Our target was the bacterial enzyme holo-[acyl-carrier-protein] synthase: MLGCDIIEIERIEKSILKFGDNFLKHILSDNEIVLYNKRGKKAEFAAGRFAAKEAVSKALGTGIGIDYRFTDIEILPNEHGKPYVYLKSQKKENIEISISHSRMNAVAVCIIKEAE

We started from an 81-residue minibinder: NNYKSMDEIDQAEYLKYNVYAFESPVSAAAVIYHILKDGEVKKLSKKNVKALKDHVKYAYEEKGMSKRFYKAVLKEIKKLQ

Predicted structure:
């Protein structure tokens, strides 16, 4: 299963500038907010996580909705910086995510490998 | 910390900026649903309630939102009077 998303960083930046933590808490989990703060509160970090969660949502086919908030999808690095996906705090090793950004855009690709 | 009461205009802008941030109308509706369910927005003008309903209807009719989810979001919007 494949999911992909691209987002203009400026769209996230404007929402952060206007509403700060009130906006961020709907996109980033508590663990991700800690990481966001440690990495200098960069809009590109938040945009990257946003694109990644959209990509995961597309690959799952269920989408964000009644059953999943954005914050139920967590993307947290291991000690080497490799991102892992957690759904409702459960690590999902069959879900692989890659996040990249340029100056203006963040992009994410999600692959869900079929478990037997 | 930015946890403060918002007047109706700020609440409408808050929802608008959450909608603005999302490319997917279904994802935007999901965030709206959870904002409303959490009680962060209590009251909106008739104009803004209509705008929310129009957005959610678009997500349902054109963008693949499930009927179950559409009804749930409408139920929360109705609480705004």
């Amino acid at each position: 299963m494949l999911g992909c998303d691209i987002i203009e960083i400026e769209r996230i930046e404007k929402s952060i500038l206007k509403f700060g933590d009130n906006f961020l808490k709907h996109i980033l989990s508590d663990n991700e907010i800690v990481l966001y703060n440690k990495r200098g509160k960069k809009a590109e970090f938040a945009a990257g996580r946003f694109a990644a969660k959209e990509a995961v949502s597309k690959a799952l086919g269920t989408g964000i909705g009644i059953d999943y908030r954005f914050t139920d999808i967590e993307i947290l690095p291991n000690e080497h910086g490799k991102p892992y996906v957690y759904l409702k705090s459960q690590k999902k090793e069959n879900i692989e995510i890659s996040i990249s950004h340029s100056r203006m855009n963040a992009v994410a690709v999600c692959i869900i490998k079929e478990a037997e | 910390n930015n946890y403060k009461s918002m007047d109706e205009i700020d609440q409408a802008e808050y929802l608008k900026y959450n909608v603005y941030a999302f490319e997917s109308p279904v994802s935007a509706a999901a965030v709206i649903y959870h904002i409303l369910k959490d009680g962060e927005v209590k009251k909106l003008s008739k104009k803004n309630v209509k705008a929310l309903k129009d957005h959610v209807k678009y997500a349902y009719e054109e963008k693949g939102m499930s009927k179950r989810f559409y009804k749930a979001v409408l139920k929360e919007i109705k609480k705004l009077q």

The target site ran from Arg11 and Lys18, across an aromatic patch around Phe19, Phe23, His26 and Phe70, to a loop bearing Ile66 and Arg69. The binder met it mainly with its first two helices. Every structure and every verdict on binding here came from computation, with no experiment behind it. Each design was built on the best so far, the current lead, and its mutations were kept only if it ranked higher.

Glu13 to Arg with Arg68 to Phe was predicted to impair binding severely. In the starting design, Glu13 had rested on target Phe19, while Arg68 lay against target Ile66 and paired with Asp67. Losing that salt bridge may have hurt, but the mutant could not be placed reliably enough to read its contacts.

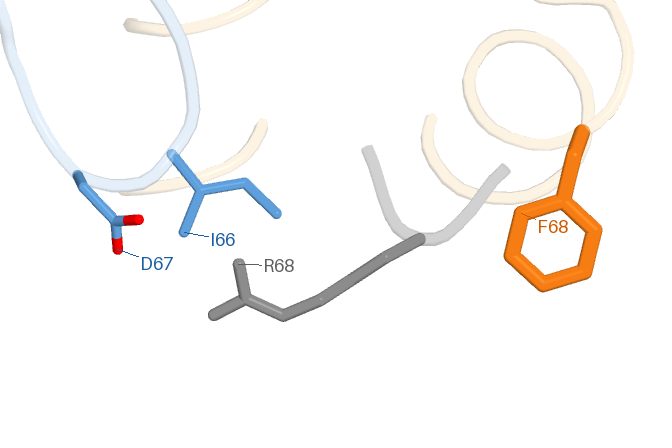
Arg68 to Phe, overlaid on the earlier pose near target Ile66 and Asp67, with the old side chain gray, the new one orange and target residues blue. Each close-up shows one of several predicted models, with close polar atoms joined by dashes; some don't hold up in repeat predictions, and the text doesn't count them.

With Asn18 to His and His34 to Trp, the modelled interface improved. His18, in the first helix, still touched target Phe23 and also reached His26. Trp34, in the second, preserved a hydrogen bond to the backbone of target Gly65 and lay against Ile66 as well as Arg69, plausibly because an indole combines a donor with a broad nonpolar face. Both mutations entered the current lead.

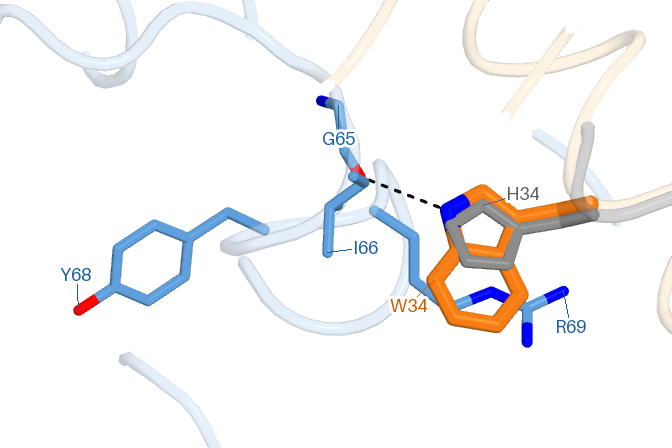
His34 to Trp beside target Gly65, Ile66 and Arg69.

Ile35 to Leu with Ala72 to Gly ranked lower. Leu35 still met target His26, although binder Val31 no longer did, and Gly72 hardly reached target Ile66. Glycine removed a packing methyl group and may also have loosened the fourth helix.

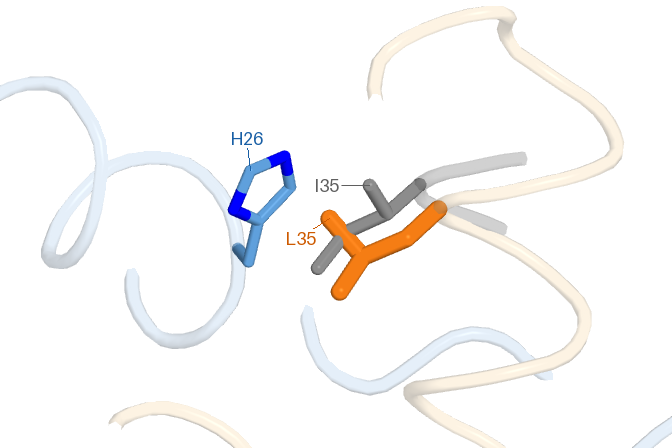
Ile35 to Leu beside target His26.

For Ser27 to Thr with Asp38 to Ser, predicted affinity fell. Thr27 touched target Glu54 without the hydrogen bond that serine had made, and Ser38 gave up the salt bridge to target Arg69. The second helix thus lost polar links at both ends.

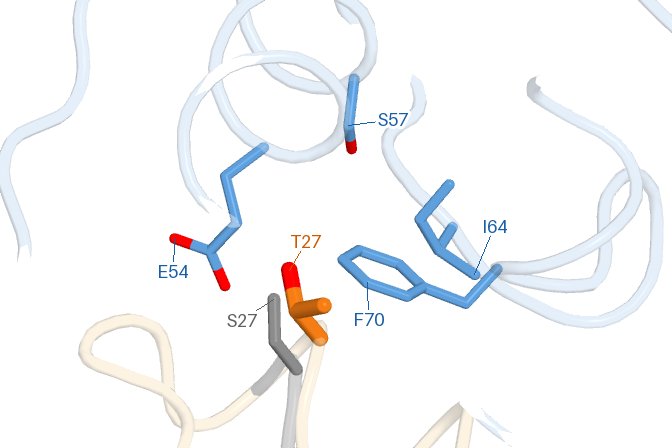
Ser27 to Thr near target Glu54 and Phe70.

The design carrying Tyr17 to Phe and Asp38 to Asn was expected to be a weaker binder. Phe17 reproduced tyrosine's contacts with target Lys14, Ser15, Lys18 and Phe19, whereas neutral Asn38 could not form a salt bridge with target Arg69. The missing charge seemed the likelier cause.

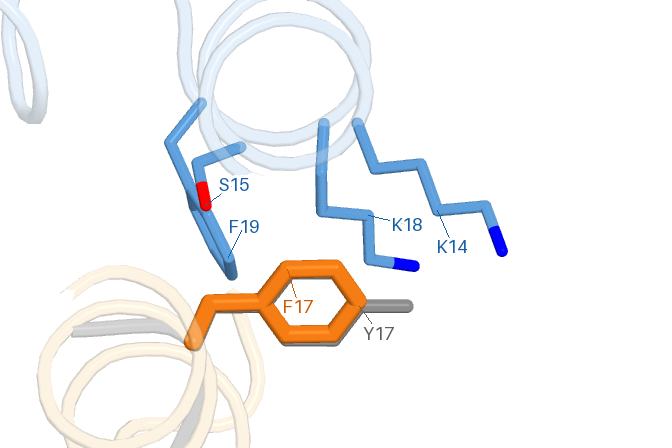
Tyr17 to Phe among target Lys14, Ser15, Lys18 and Phe19.

Tyr20 to Ala with Ser27 to Ala left predicted affinity about the same. Tyr20 had leaned on target Arg11 and Lys14, and Ser27 had hydrogen-bonded to target Glu54. The alanines only grazed the target, which suggested that neither original side chain was essential.

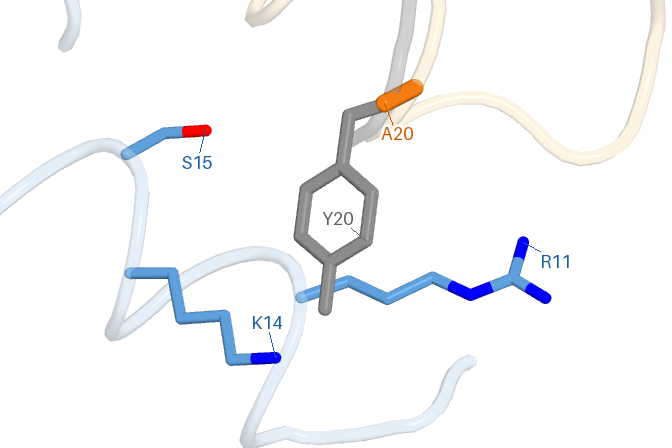
Tyr20 to Ala near target Arg11, Lys14 and Ser15.

Tyr17 to His with Ser24 to Val ranked level with the current lead. The smaller ring kept target Lys18 and Phe19 while releasing Lys14 and Ser15, and Val24, in the loop between the first two helices, settled against target Glu54. The gains and losses may have balanced.

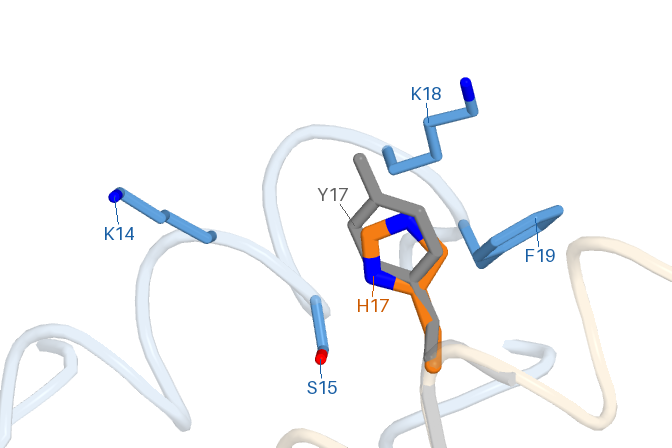
Tyr17 to His among target Lys14, Ser15, Lys18 and Phe19.

On its own, Trp34 to Lys sent predicted affinity down sharply. No dependable pose emerged, so the explanation remained an inference: lysine removed the ring that had covered target Ile66 and Arg69, and would have set a positive charge beside that arginine.

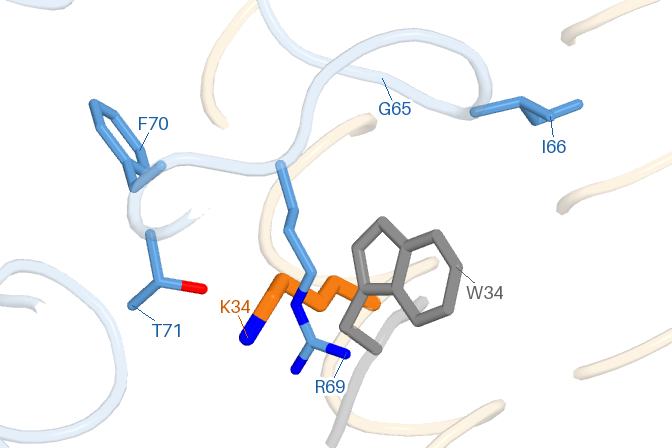
Trp34 to Lys, overlaid on the earlier pose near target Gly65, Ile66 and Arg69.

Tyr14 to Phe with Ile35 to Met was predicted to improve binding. Tyr14 had touched target Phe19 and hydrogen-bonded to the backbone of Asn22. Without its hydroxyl, the ring sat among target Phe19, Phe23 and His26, aromatic surroundings that probably suited it. Met35 met target His26 as isoleucine had. Both mutations were carried forward.

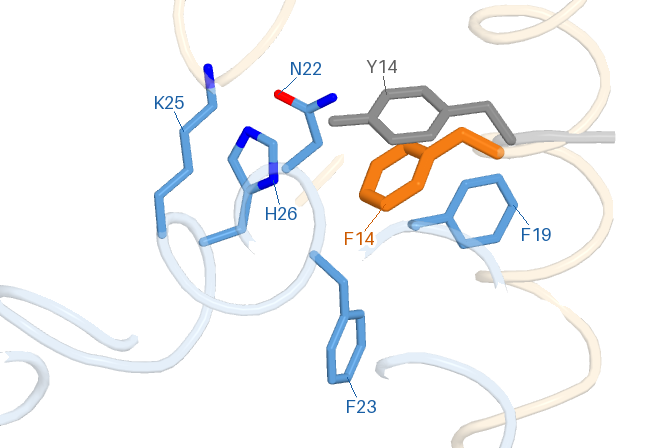
Tyr14 to Phe among target Phe19, Asn22, Phe23 and His26.

Glu13 to Tyr with Ala21 to Val made little difference to the ranking. Tyr13 exchanged a salt bridge to target Lys18 for a hydrogen bond and added contact with Phe19, while Val21 reached target Arg11. It appeared to be an even trade along the first helix.

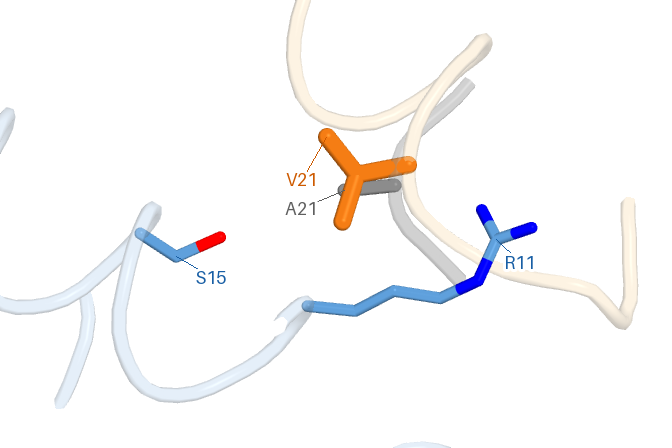
Ala21 to Val near target Arg11 and Ser15.

With Phe14 to Tyr and Phe69 to Gln, the modelled interface deteriorated. Tyr14 regained its bond to target Asn22 but left Phe23 and His26. In the fourth helix, polar Gln69 only brushed target Gly65 and Ile66, where phenylalanine had packed. Either loss of aromatic contact could have been responsible.

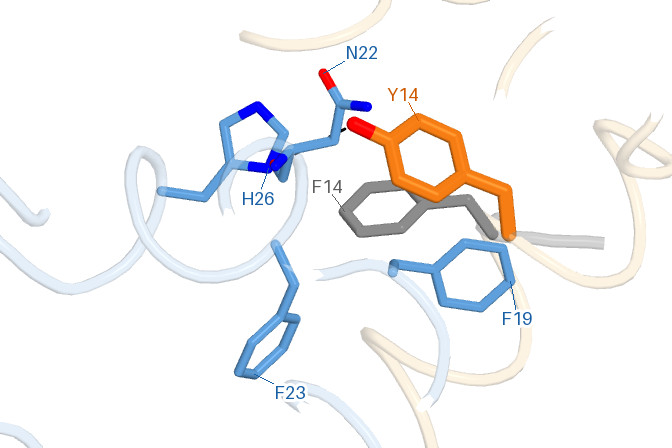
Phe14 to Tyr among target Phe19, Asn22, Phe23 and His26.

Ser24 to Leu with Glu40 to Tyr was predicted to impair binding. Leu24 gained contact with target Glu54. Tyr40, in the loop after the second helix, lay against target Lys25 and His26 but lacked glutamate's salt bridge and hydrogen bond to them, so packing may have been a poor substitute for charge.

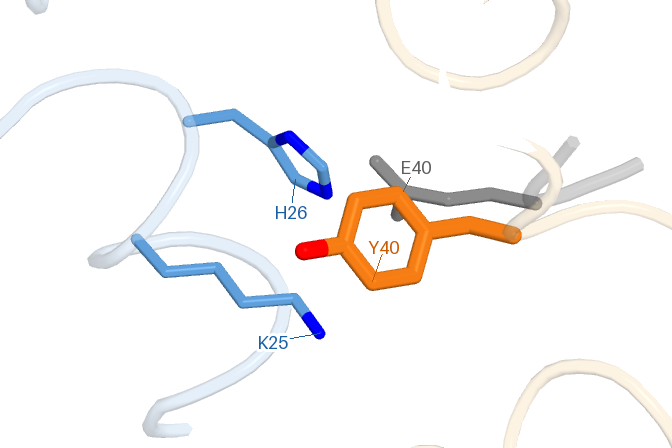
Glu40 to Tyr beside target Lys25 and His26.

Gln11 to Met with Met35 to Ile gave a design expected to be a stronger binder, and it became the current lead. The local contacts did not explain why: position 11 had no lasting contact before or after, and position 35 stayed on target His26. Elsewhere, binder Tyr3 picked up target Phe19 and Asn22, perhaps reflecting a shift in the binder's N-terminal loop.

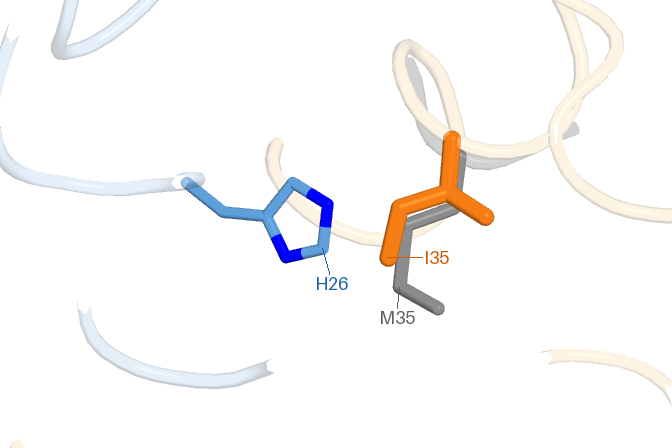
Met35 to Ile beside target His26.

Tyr17 to Asp with Ser27 to Leu ranked far lower. Asp17 retained target Phe19 but lost Lys18 and Ser15. Leu27 touched target Glu54, Ile64 and Phe70, placing nonpolar bulk against a carboxylate with no hydrogen bond. The missing ring, crowding at position 27, or both could have accounted for the drop.

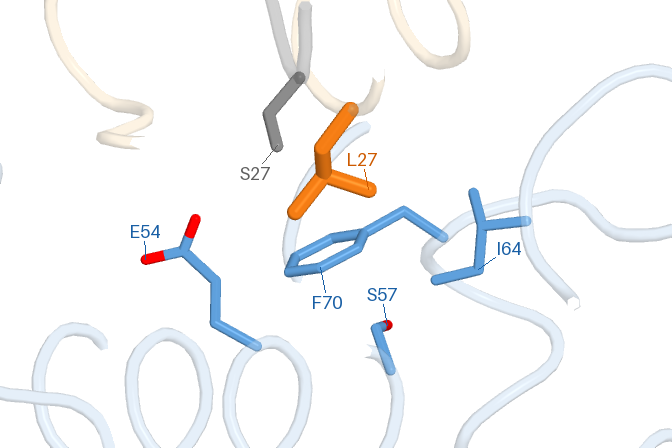
Ser27 to Leu near target Glu54, Ile64 and Phe70.

After Glu23 to Asp and Asp38 to Trp, predicted affinity fell steeply. Glu23, just past the first helix, had formed a salt bridge with target Arg11, which the shorter aspartate scarcely reached. Trp38 lay on target Arg69 without complementing its charge. Losing both ion pairs was the probable cause.

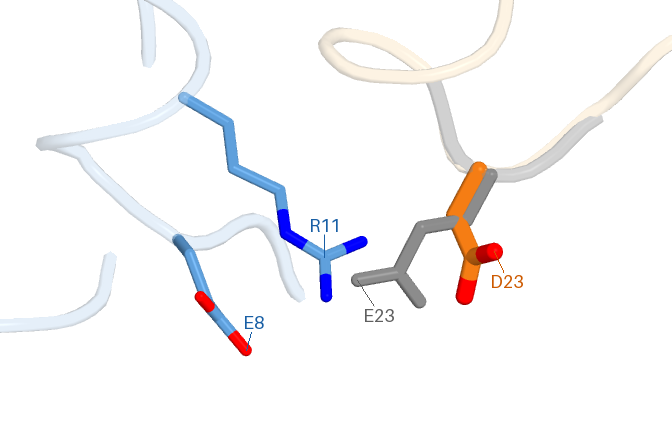
Glu23 to Asp near target Glu8 and Arg11.

Tyr17 to Lys with Ala30 to Val made the modelled interface deteriorate badly. Lys17 still touched target Lys18 and Phe19, but brought positive charge to an already basic helix. Val30 met target Gly65 and Phe70 instead of Ile64, so its branched side chain may have been too bulky for alanine's place.

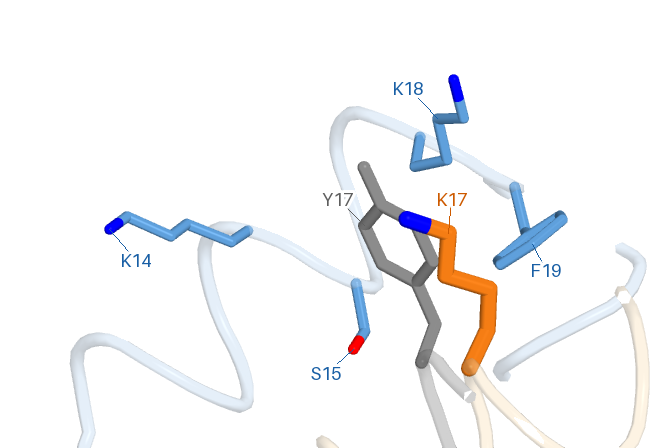
Tyr17 to Lys among target Lys14, Ser15, Lys18 and Phe19.

Met6 to Ile, made alone, raised predicted affinity and joined the current lead. Both side chains lay against target Asn22 and His26, but binder Asn1 now reached target Gly20, and binder Phe14 met target Phe23. The less flexible isoleucine may have helped seat the N-terminal loop.

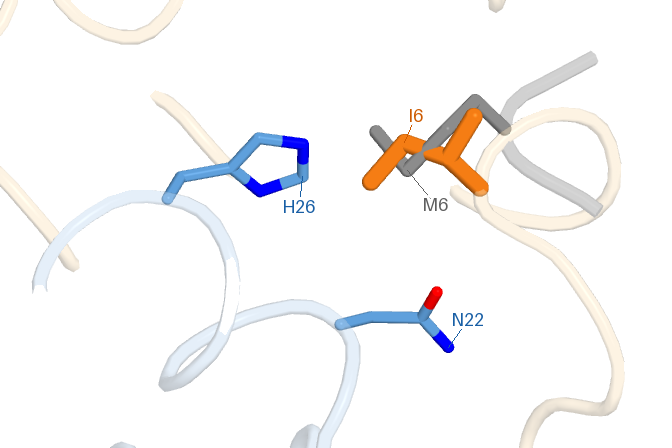
Met6 to Ile beside target Asn22 and His26.

Glu13 to Ala with Glu23 to Asp was expected to give a weaker binder. Ala13 lost the salt bridge to target Lys18, and Asp23 again fell short of pairing with target Arg11. At position 23, reach seemed to matter along with charge.

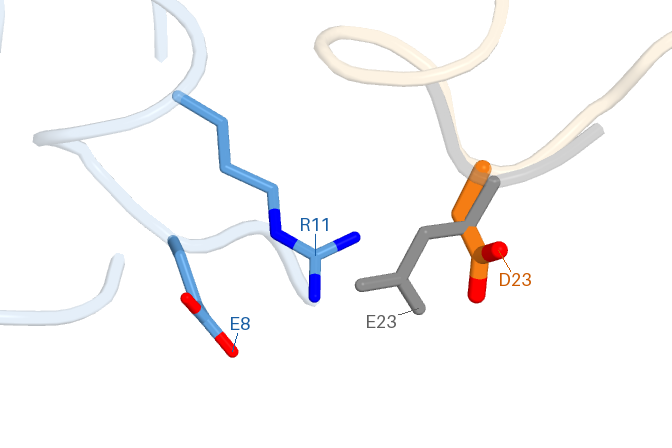
Glu23 to Asp with target Glu8 and Arg11.

Tyr3 to Leu with Ala21 to Val ranked lower. Val21 gained contacts with target Arg11, Ile12, Phe23 and Phe50, but Leu3 lost target Lys18 and the backbone bond to Asn22, and binder Phe14 left target Phe23. Since Val21 had been tolerated in another pairing, the loss of Tyr3 was the likelier cause.

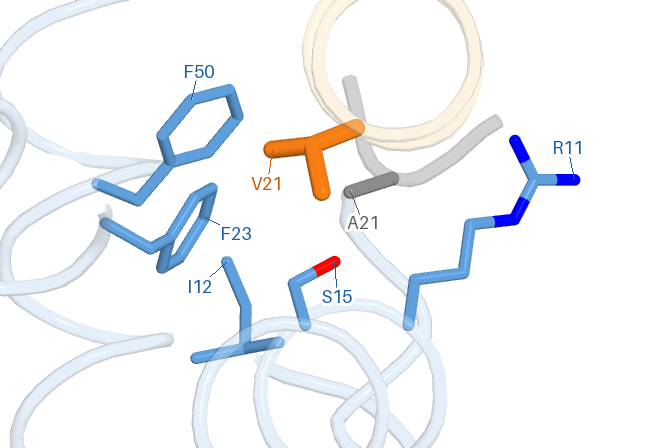
Ala21 to Val among target Arg11, Ile12, Phe23 and Phe50.

The best design ranked far above the start and had a confidently predicted interface. It carried Met6 to Ile, Gln11 to Met, Tyr14 to Phe, Asn18 to His and His34 to Trp, with position 35 back at isoleucine: NNYKSIDEIDMAEFLKYHVYAFESPVSAAAVIYWILKDGEVKKLSKKNVKALKDHVKYAYEEKGMSKRFYKAVLKEIKKLQ

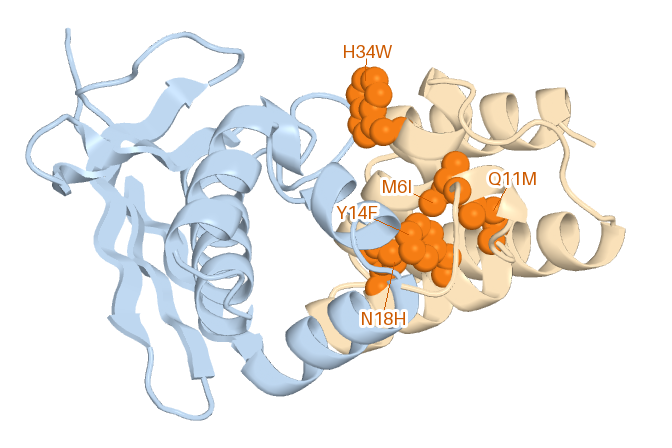
The final complex, with the target pale blue, the binder pale orange and side chains that differ from the start as orange spheres.

So what did the predictions favor against this target? At the centre, they favored aromatic and nonpolar side chains. Binder Phe14, Tyr17, His18 and Phe22 covered the patch around target Phe19 and Phe23, while binder Ile6, Val31 and Ile35 surrounded target His26. Binder Trp34 and Phe69 held the target's Gly65 and Ile66. Only the preferences for Trp over Lys at position 34 and Ile over Met at position 6 were isolated by single mutations; the rest were inferred from pairs and contacts.

Around that centre, the predictions favored acids able to reach the target's basic residues: binder Glu23 for Arg11, Asp38 for Arg69 and Glu40 for Lys25. Binder positions 27 and 30 seemed best kept small, whereas position 20 tolerated alanine and position 17 tolerated histidine. The changes to avoid, on this evidence, were shortening or neutralizing those acids, putting a charge in place of the ring at 17 or 34, and thinning the nonpolar cover over the target's Ile66 loop.